# Nanobody variants against a bacterial GIY-YIG domain-containing protein

Our target is a bacterial GIY-YIG domain-containing protein: MRPCAYILLCADGTLYTGWTNDVEKRLAAHNAGRGAKYTRGRRPVRLLYAEECASRSEAMSREAAIKKLTHEEKLLLSEGKNTTARA

Our starting nanobody, numbered sequentially along the chain, is: EVQLLESGGGLVQPGGSLRLSCAASGFTPSDYYSSWVRQAPGKGPEWVSGISGGNGNTYYADSVKGRFTISRDNSKNTLYLQMNSLRAEDTAVYYCARYQDGPSGYQKLTYYRGQGTLVTVSS

The predicted pose of the binder on its target:
């Protein structure tokens, strides 16, 4: 699987940002309660956004950048219509 | 094709009430999550409220908690936002948003948003 940075939509409407080498496996872990403390109480979670990266280092850098976005900016990134989302 | 149409906006005095509706057409898969998002003039969008598709749990931003109530009528495929005790700060275009399960394996959501309805709160 390719490294990616991703956003989950939690059951309470909040957003969770992470990175992984395998988004399908990571999503399953979140919903099984083995993902993160934040998502454990907010299941089920669904994948809202994923971007593949060339490397683990790039995915971690993109995760950090996405975490700094506001809730609204993350939604804009995830709409798939944002032509400037890669900043 | 899915289309969302918001309605119920208008001009109202502070302390007043409005009820927004968001009717969906085209198709009707179950929503995972539905929400209202607002955008005030010159500002970025702000999440207001949401409702879970499964258990019907409701969620609110602190700025509207106790004043706004989100609800849904699945038989009419319509999302509602009851807004009470309105304040000037609530002035915005209100958009409904729906998140539905997609067709692919790890259930990536498909996101839909309407064109919005304007709410103006002014004395």
């Amino acid at each position: 699987m390719r490294p990616c940075a991703y956003i989950l939509l939690c059951a309470d409407g909040t957003l969770y940002t992470g990175w992984t080498n395998d988004v399908e496996k990571r999503l399953a872990a979140h919903n099984a309660g083995r993902g993160a403390k934040y998502t454990r109480g907010r299941r089920p979670v669904r994948l809202l956004y994923a971007e593949e990266c060339a490397s683990r280092s790039e995915a971690m850098s993109r995760e950090a950048a996405i975490k700094k976005l506001t809730h609204e900016e993350k939604l804009l990134l995830s709409e798939g219509k944002n032509t400037t989302a890669r900043a | 094709e899915v289309q969302l149409l918001e309605s119920g906006g208008g001009l109202v005095q502070p302390g007043g009430s409005l009820r927004l509706s968001c009717a969906a057409s085209g198709f009707t898969p179950s929503d995972y999550y539905s929400s209202w998002v607002r955008q005030a003039p010159g500002k970025g969008p702000e999440w207001v409220s949401g409702i879970s598709g499964g258990n019907g749990n409701t969620y609110y931003a602190d700025s509207v908690k106790g004043r706004f109530t989100i609800s849904r009528d699945n038989s009419k495929n319509t999302l509602y936002l009851q807004m009470n005790s309105l304040r000037a700060e609530d002035t915005a275009v209100y958009y409904c948003a729906r998140y539905q399960d997609g067709p692919s394996g790890y259930q990536k959501l498909t996101y839909y948003r309407g064109q919005g309805t304007l709410v103006t709160v002014s004395s």

The structures and binding outcomes here are all predictions, with no experimental measurements behind them.

## The CDR3 loop

We begin with Asp101Tyr in the binder's CDR3, and predicted affinity is lower. A small acid gives way to a large aromatic ring, but neither version is placed reliably on the target, so contacts cannot tell us why.

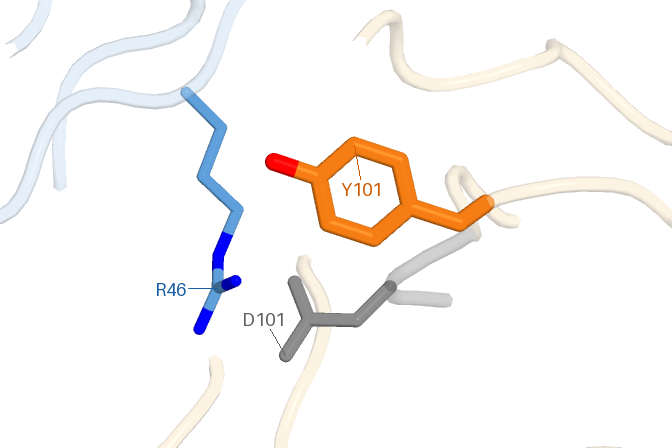
Asp101Tyr, with the old side chain in gray, the new one in orange and target Arg46 in blue. These views use one predicted model apiece and draw its polar contacts as dashes; the text counts only contacts that most of the models share.

Back on the starting design, Gln107Phe is predicted to bind worse. It trades a polar amide for a hydrophobic ring, and the binding position remains uncertain.

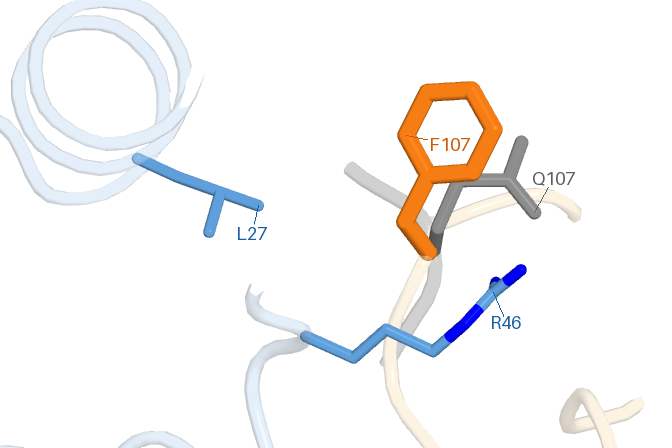
Gln107Phe, with target Leu27 and Arg46.

Asp101Phe makes the starting design less likely to bind, by the model. We still have no dependable contacts, but both aromatics fare worse here, which suggests that aspartate's charge or small size matters.

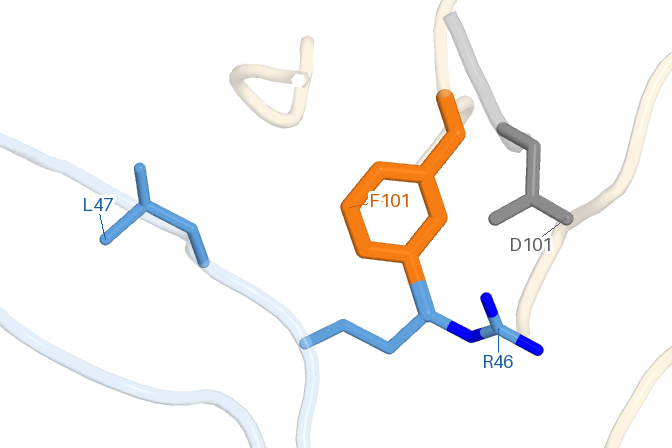
Asp101Phe, with target Arg46 and Leu47.

With Leu109Pro, predicted affinity is lower than at the start. Proline removes both a branched side chain and the backbone NH, though without a settled pose we cannot blame either.

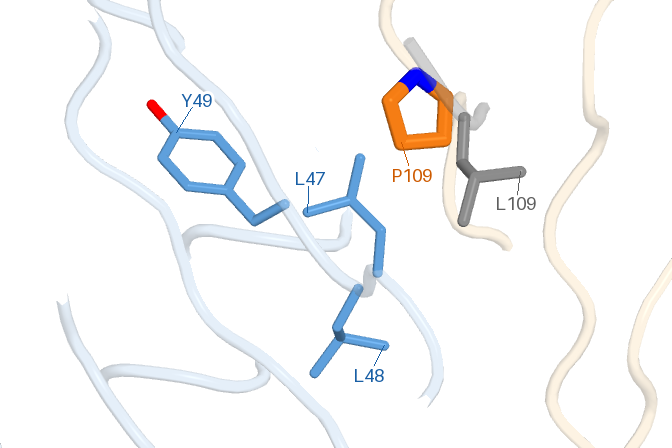
Leu109Pro, with the old binder laid onto the new pose near target Leu47, Leu48 and Tyr49.

One residue earlier, Lys108Pro is predicted to bind better. The model now settles on a pose, with Pro108 against Leu47 and Leu48 on a target strand. A nonpolar ring plausibly suits those leucines better than a charged lysine, and may also stiffen the loop. This becomes the best design so far.

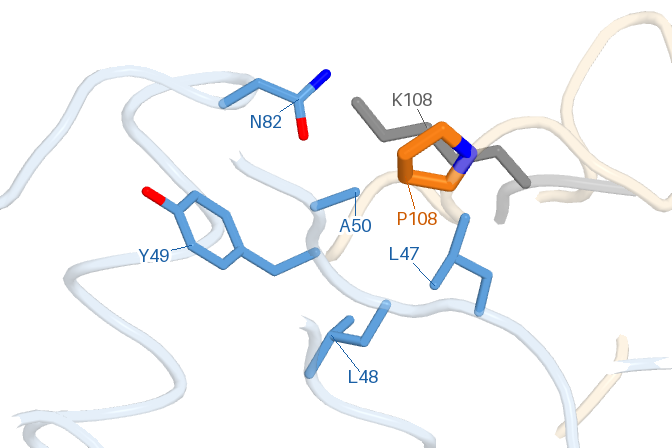
Lys108Pro, with target Leu47, Leu48, Tyr49, Ala50 and Asn82.

Add Tyr99Val to it, and predicted affinity is far lower. Tyr99 rests against target Leu9 and Leu48, whereas with valine the binder's placement becomes uncertain again. Valine is probably too short to span those leucines, and we keep the tyrosine.

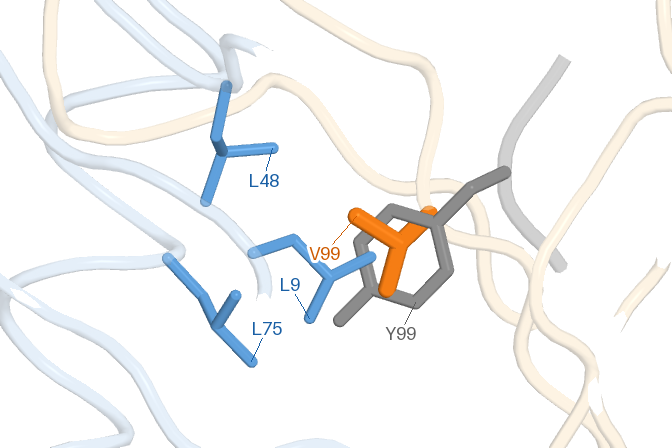
Tyr99Val, laid onto the earlier design's pose, with target Leu9, Leu48 and Leu75.

## CDR1 and target Leu9

In the binder's CDR1, Tyr32Pro is predicted to bind far better. The tyrosine hydrogen-bonds to the target backbone at Leu9, Ala11 and Pro44, and lies against Leu9, Pro44, Val45 and Arg46. Proline keeps only the packing with Leu9. The binder repositions, so that its Thr110 meets target Asn82 and its Tyr33 leaves Leu9.

Notice that the favored residue touches less of the target. Its contacts alone don't explain the gain; perhaps proline shapes CDR1 so that the whole binder sits better. We carry Pro32 forward with Pro108.

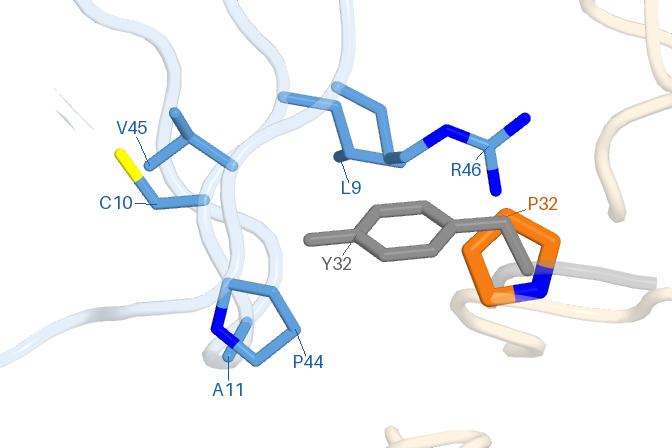
Tyr32Pro, with target Leu9, Ala11, Pro44, Val45 and Arg46.

## The tyrosines of CDR3

Tyr111Ala is computed to be strongly unfavorable. Tyr111 leans on Leu75 in a target helix, while alanine, in an altered pose, meets Glu79 instead. Binder Pro32 loses target Leu9, and Pro108 loses Leu48. Binder Tyr33 moves from target Asp12 to Leu9, and Tyr59 picks up Ala11. The large ring seems to brace the wider interface, and it stays.

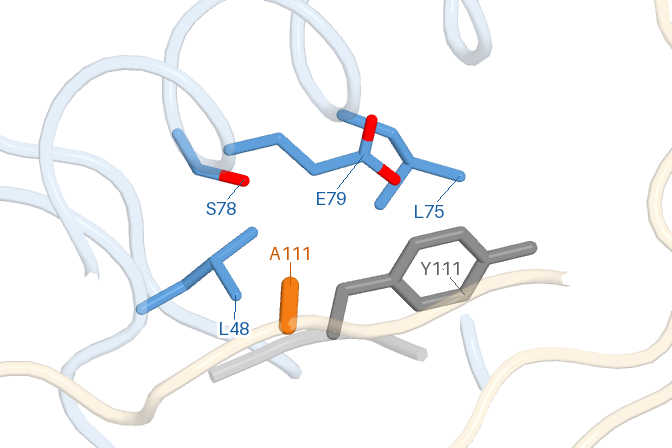
Tyr111Ala, with target Leu48, Leu75, Ser78 and Glu79.

Tyr106Phe leaves predicted affinity about the same. Either ring sits against target Glu24, so the hydroxyl appears dispensable. Binder Thr110 loses its contact with target Asn82 at no evident cost. The best design so far keeps Tyr106.

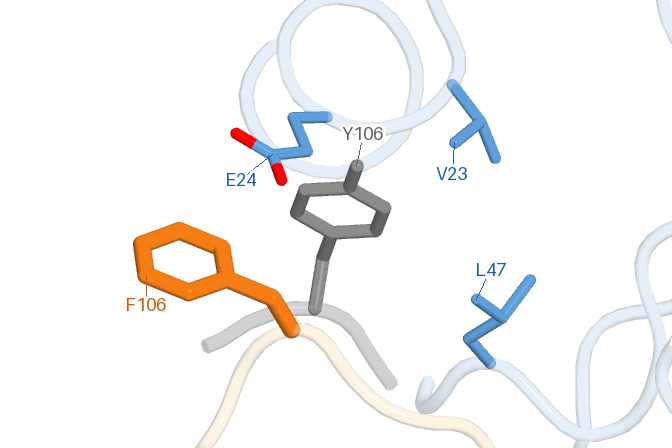
Tyr106Phe, with target Val23, Glu24 and Leu47.

Now take Tyr99Leu, which is predicted to bind far worse. Leucine still reaches target Leu9 and Leu48, but the binder moves. Its Pro32 leaves Leu9, its Tyr33 swaps Asp12 for Leu9, its Thr110 leaves Asn82, and its framework Trp47 meets His71. Taken with valine, this suggests that hydrophobicity is not enough, and that position 99 needs tyrosine's length or flat shape.

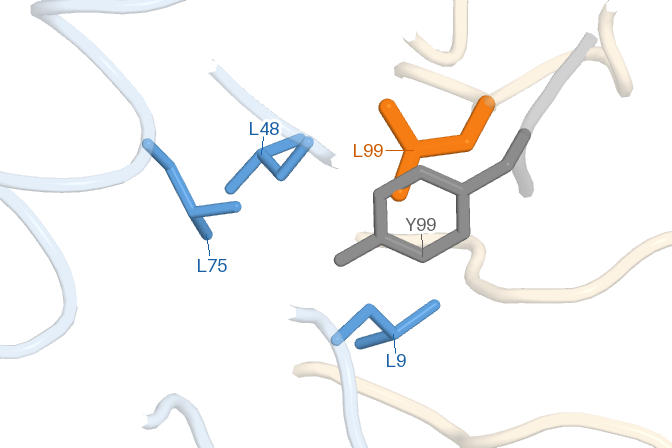
Tyr99Leu, with target Leu9, Leu48 and Leu75.

## CDR1 and CDR2

Returning to CDR1, Pro32Asp makes binding far less likely, by the model. Aspartate gives up target Leu9 for a salt bridge with Arg46. As the pose changes, binder Tyr33 moves onto Leu9 and Thr110 parts from target Asn82. Both tyrosine and aspartate offer polar interactions here, yet both trail proline, which points toward loop shape as the deciding factor.

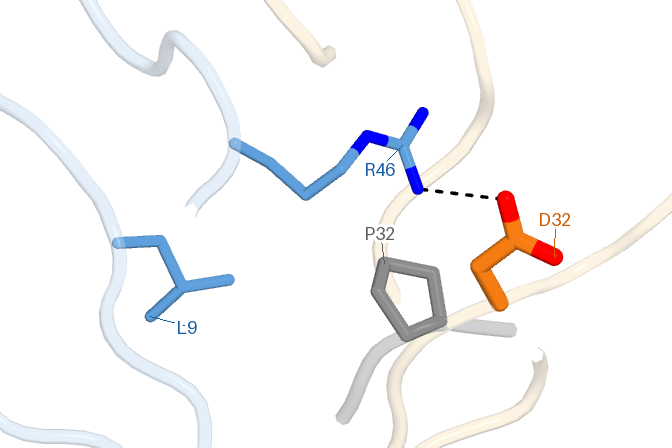
Pro32Asp, with target Leu9 and Arg46.

In CDR2, Tyr59Val gives much lower predicted affinity. Tyr59 lies against Asp12 in a target loop, whereas valine meets target His71 in a rearranged complex. Binder Tyr33 trades Asp12 for Leu9 and Leu75, and Pro32 loses Leu9. Target Glu72 loses its contact with framework Pro45 and ends up close to the binder's Glu46. Repulsion between those acids may add to the cost of removing the ring. Neither this mutation nor Pro32Asp is kept.

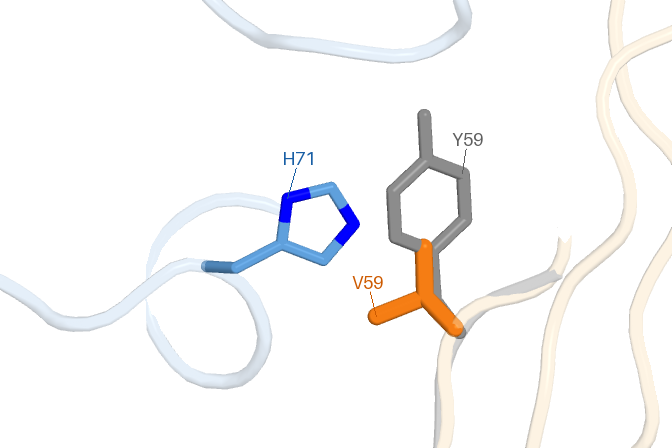
Tyr59Val, with the old binder laid onto the new pose near target His71.

## The middle of CDR3

Leu109Tyr is predicted to bind far worse than the best design so far. Leu109 nestles against target Leu9 and Arg46, and its backbone hydrogen-bonds to the backbone of target Leu47. With tyrosine, the model finds no reliable arrangement. The ring may be too bulky to allow that close approach, while the proline we saw earlier may distort the backbone itself. Leucine stays.

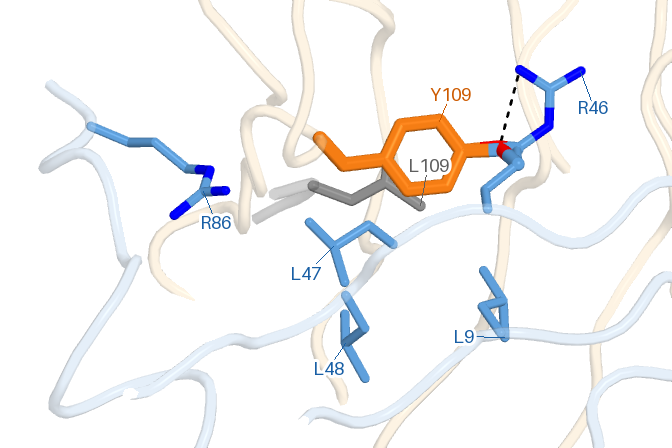
Leu109Tyr, with target Leu9, Arg46, Leu47, Leu48 and Arg86.

With Gly105Pro, predicted affinity is higher. Glycine makes no consistent contact, and proline only grazes target Leu27, but the neighboring binder residue, Tyr106, now settles against that leucine. The benefit may therefore be indirect: replacing the most flexible residue with the most constrained could hold Tyr106 in place. Pro105 joins the best design so far.

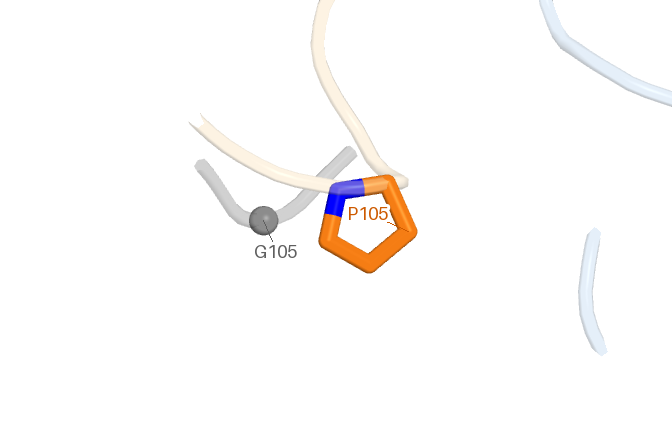
Gly105Pro, with the old binder laid onto the new pose and no target residue close enough to draw.

## Around the target's Ala11 loop and Leu9

In CDR2, Ser52Tyr is computed to be highly unfavorable. Serine hydrogen-bonds to the backbone of target Ala11. Tyrosine instead contacts target Leu9, Gly13 and His71, with hydrogen bonds to His71 and the Gly13 backbone. The binder is displaced: its Pro32 leaves Leu9, its Tyr33 leaves Asp12 and Gly13 for Leu75, and its Trp47 meets Glu72 and Leu75. Apparently the ring fits only by disturbing a better arrangement, so we keep serine.

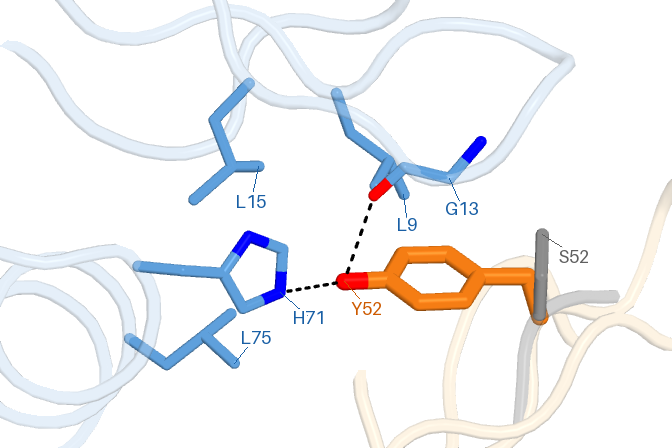
Ser52Tyr, with the old binder laid onto the new pose near target Leu9, Gly13, Leu15, His71 and Leu75.

Tyr99Val, now in the design that includes Pro32 and Pro105, again gives far lower predicted affinity. Here Tyr99 spans target Leu9, Leu48 and Leu75, while valine only brushes Leu48. In the changed pose, binder Tyr111 gains target Glu79, but Pro32, Tyr33 and Pro108 lose Leu9, Asp12 and Leu48, respectively. The added prolines do not appear to make up for the missing ring.

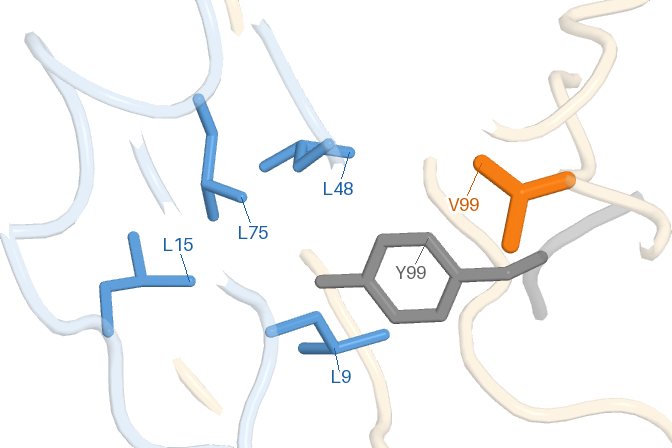
Tyr99Val, with target Leu9, Leu15, Leu48 and Leu75.

## The interface as a whole

The best design overall carries Tyr32Pro, Gly105Pro and Lys108Pro. It is predicted to bind far better than the start, and its interface is modelled with confidence.

Its sequence is: EVQLLESGGGLVQPGGSLRLSCAASGFTPSDPYSSWVRQAPGKGPEWVSGISGGNGNTYYADSVKGRFTISRDNSKNTLYLQMNSLRAEDTAVYYCARYQDGPSPYQPLTYYRGQGTLVTVSS

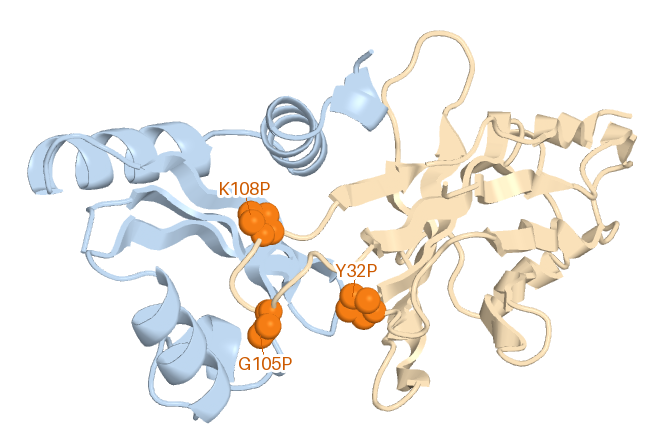
The whole final complex, with the target in pale blue, the binder in pale orange and the side chains that differ from the start as orange spheres.

So what does this target want from a binder? The predictions favor covering its Leu9, Leu48 and Leu75 with well-fitted side chains. Binder Tyr99 spans that patch, Tyr111 adds to the cover on Leu75, and Leu109 touches Leu9 while pairing with the backbone of target Leu47. They also favor proline at binder positions 32, 105 and 108, probably in part for loop shape. At 106, tyrosine and phenylalanine do about equally well.

Around that patch, the favored design holds the target loop from Ala11 to Gly13 with a small, hydrogen-bonding Ser52 and the rings of Tyr33 and Tyr59. Binder Asp101 forms a salt bridge with target Arg46, which may explain why aromatics fare worse there. Framework Arg113 pairs with target Glu72, and framework Pro45 rests against it, though no mutation tests those residues or Tyr33.

The predictions argue against shrinking the tyrosines at 59, 99 and 111, putting a bulky ring at 52, 101, 107 or 109, and placing proline at 109. They also favor preserving the overall fit, since a new hydrogen bond or salt bridge can come with much lower predicted affinity when the rest of the binder moves.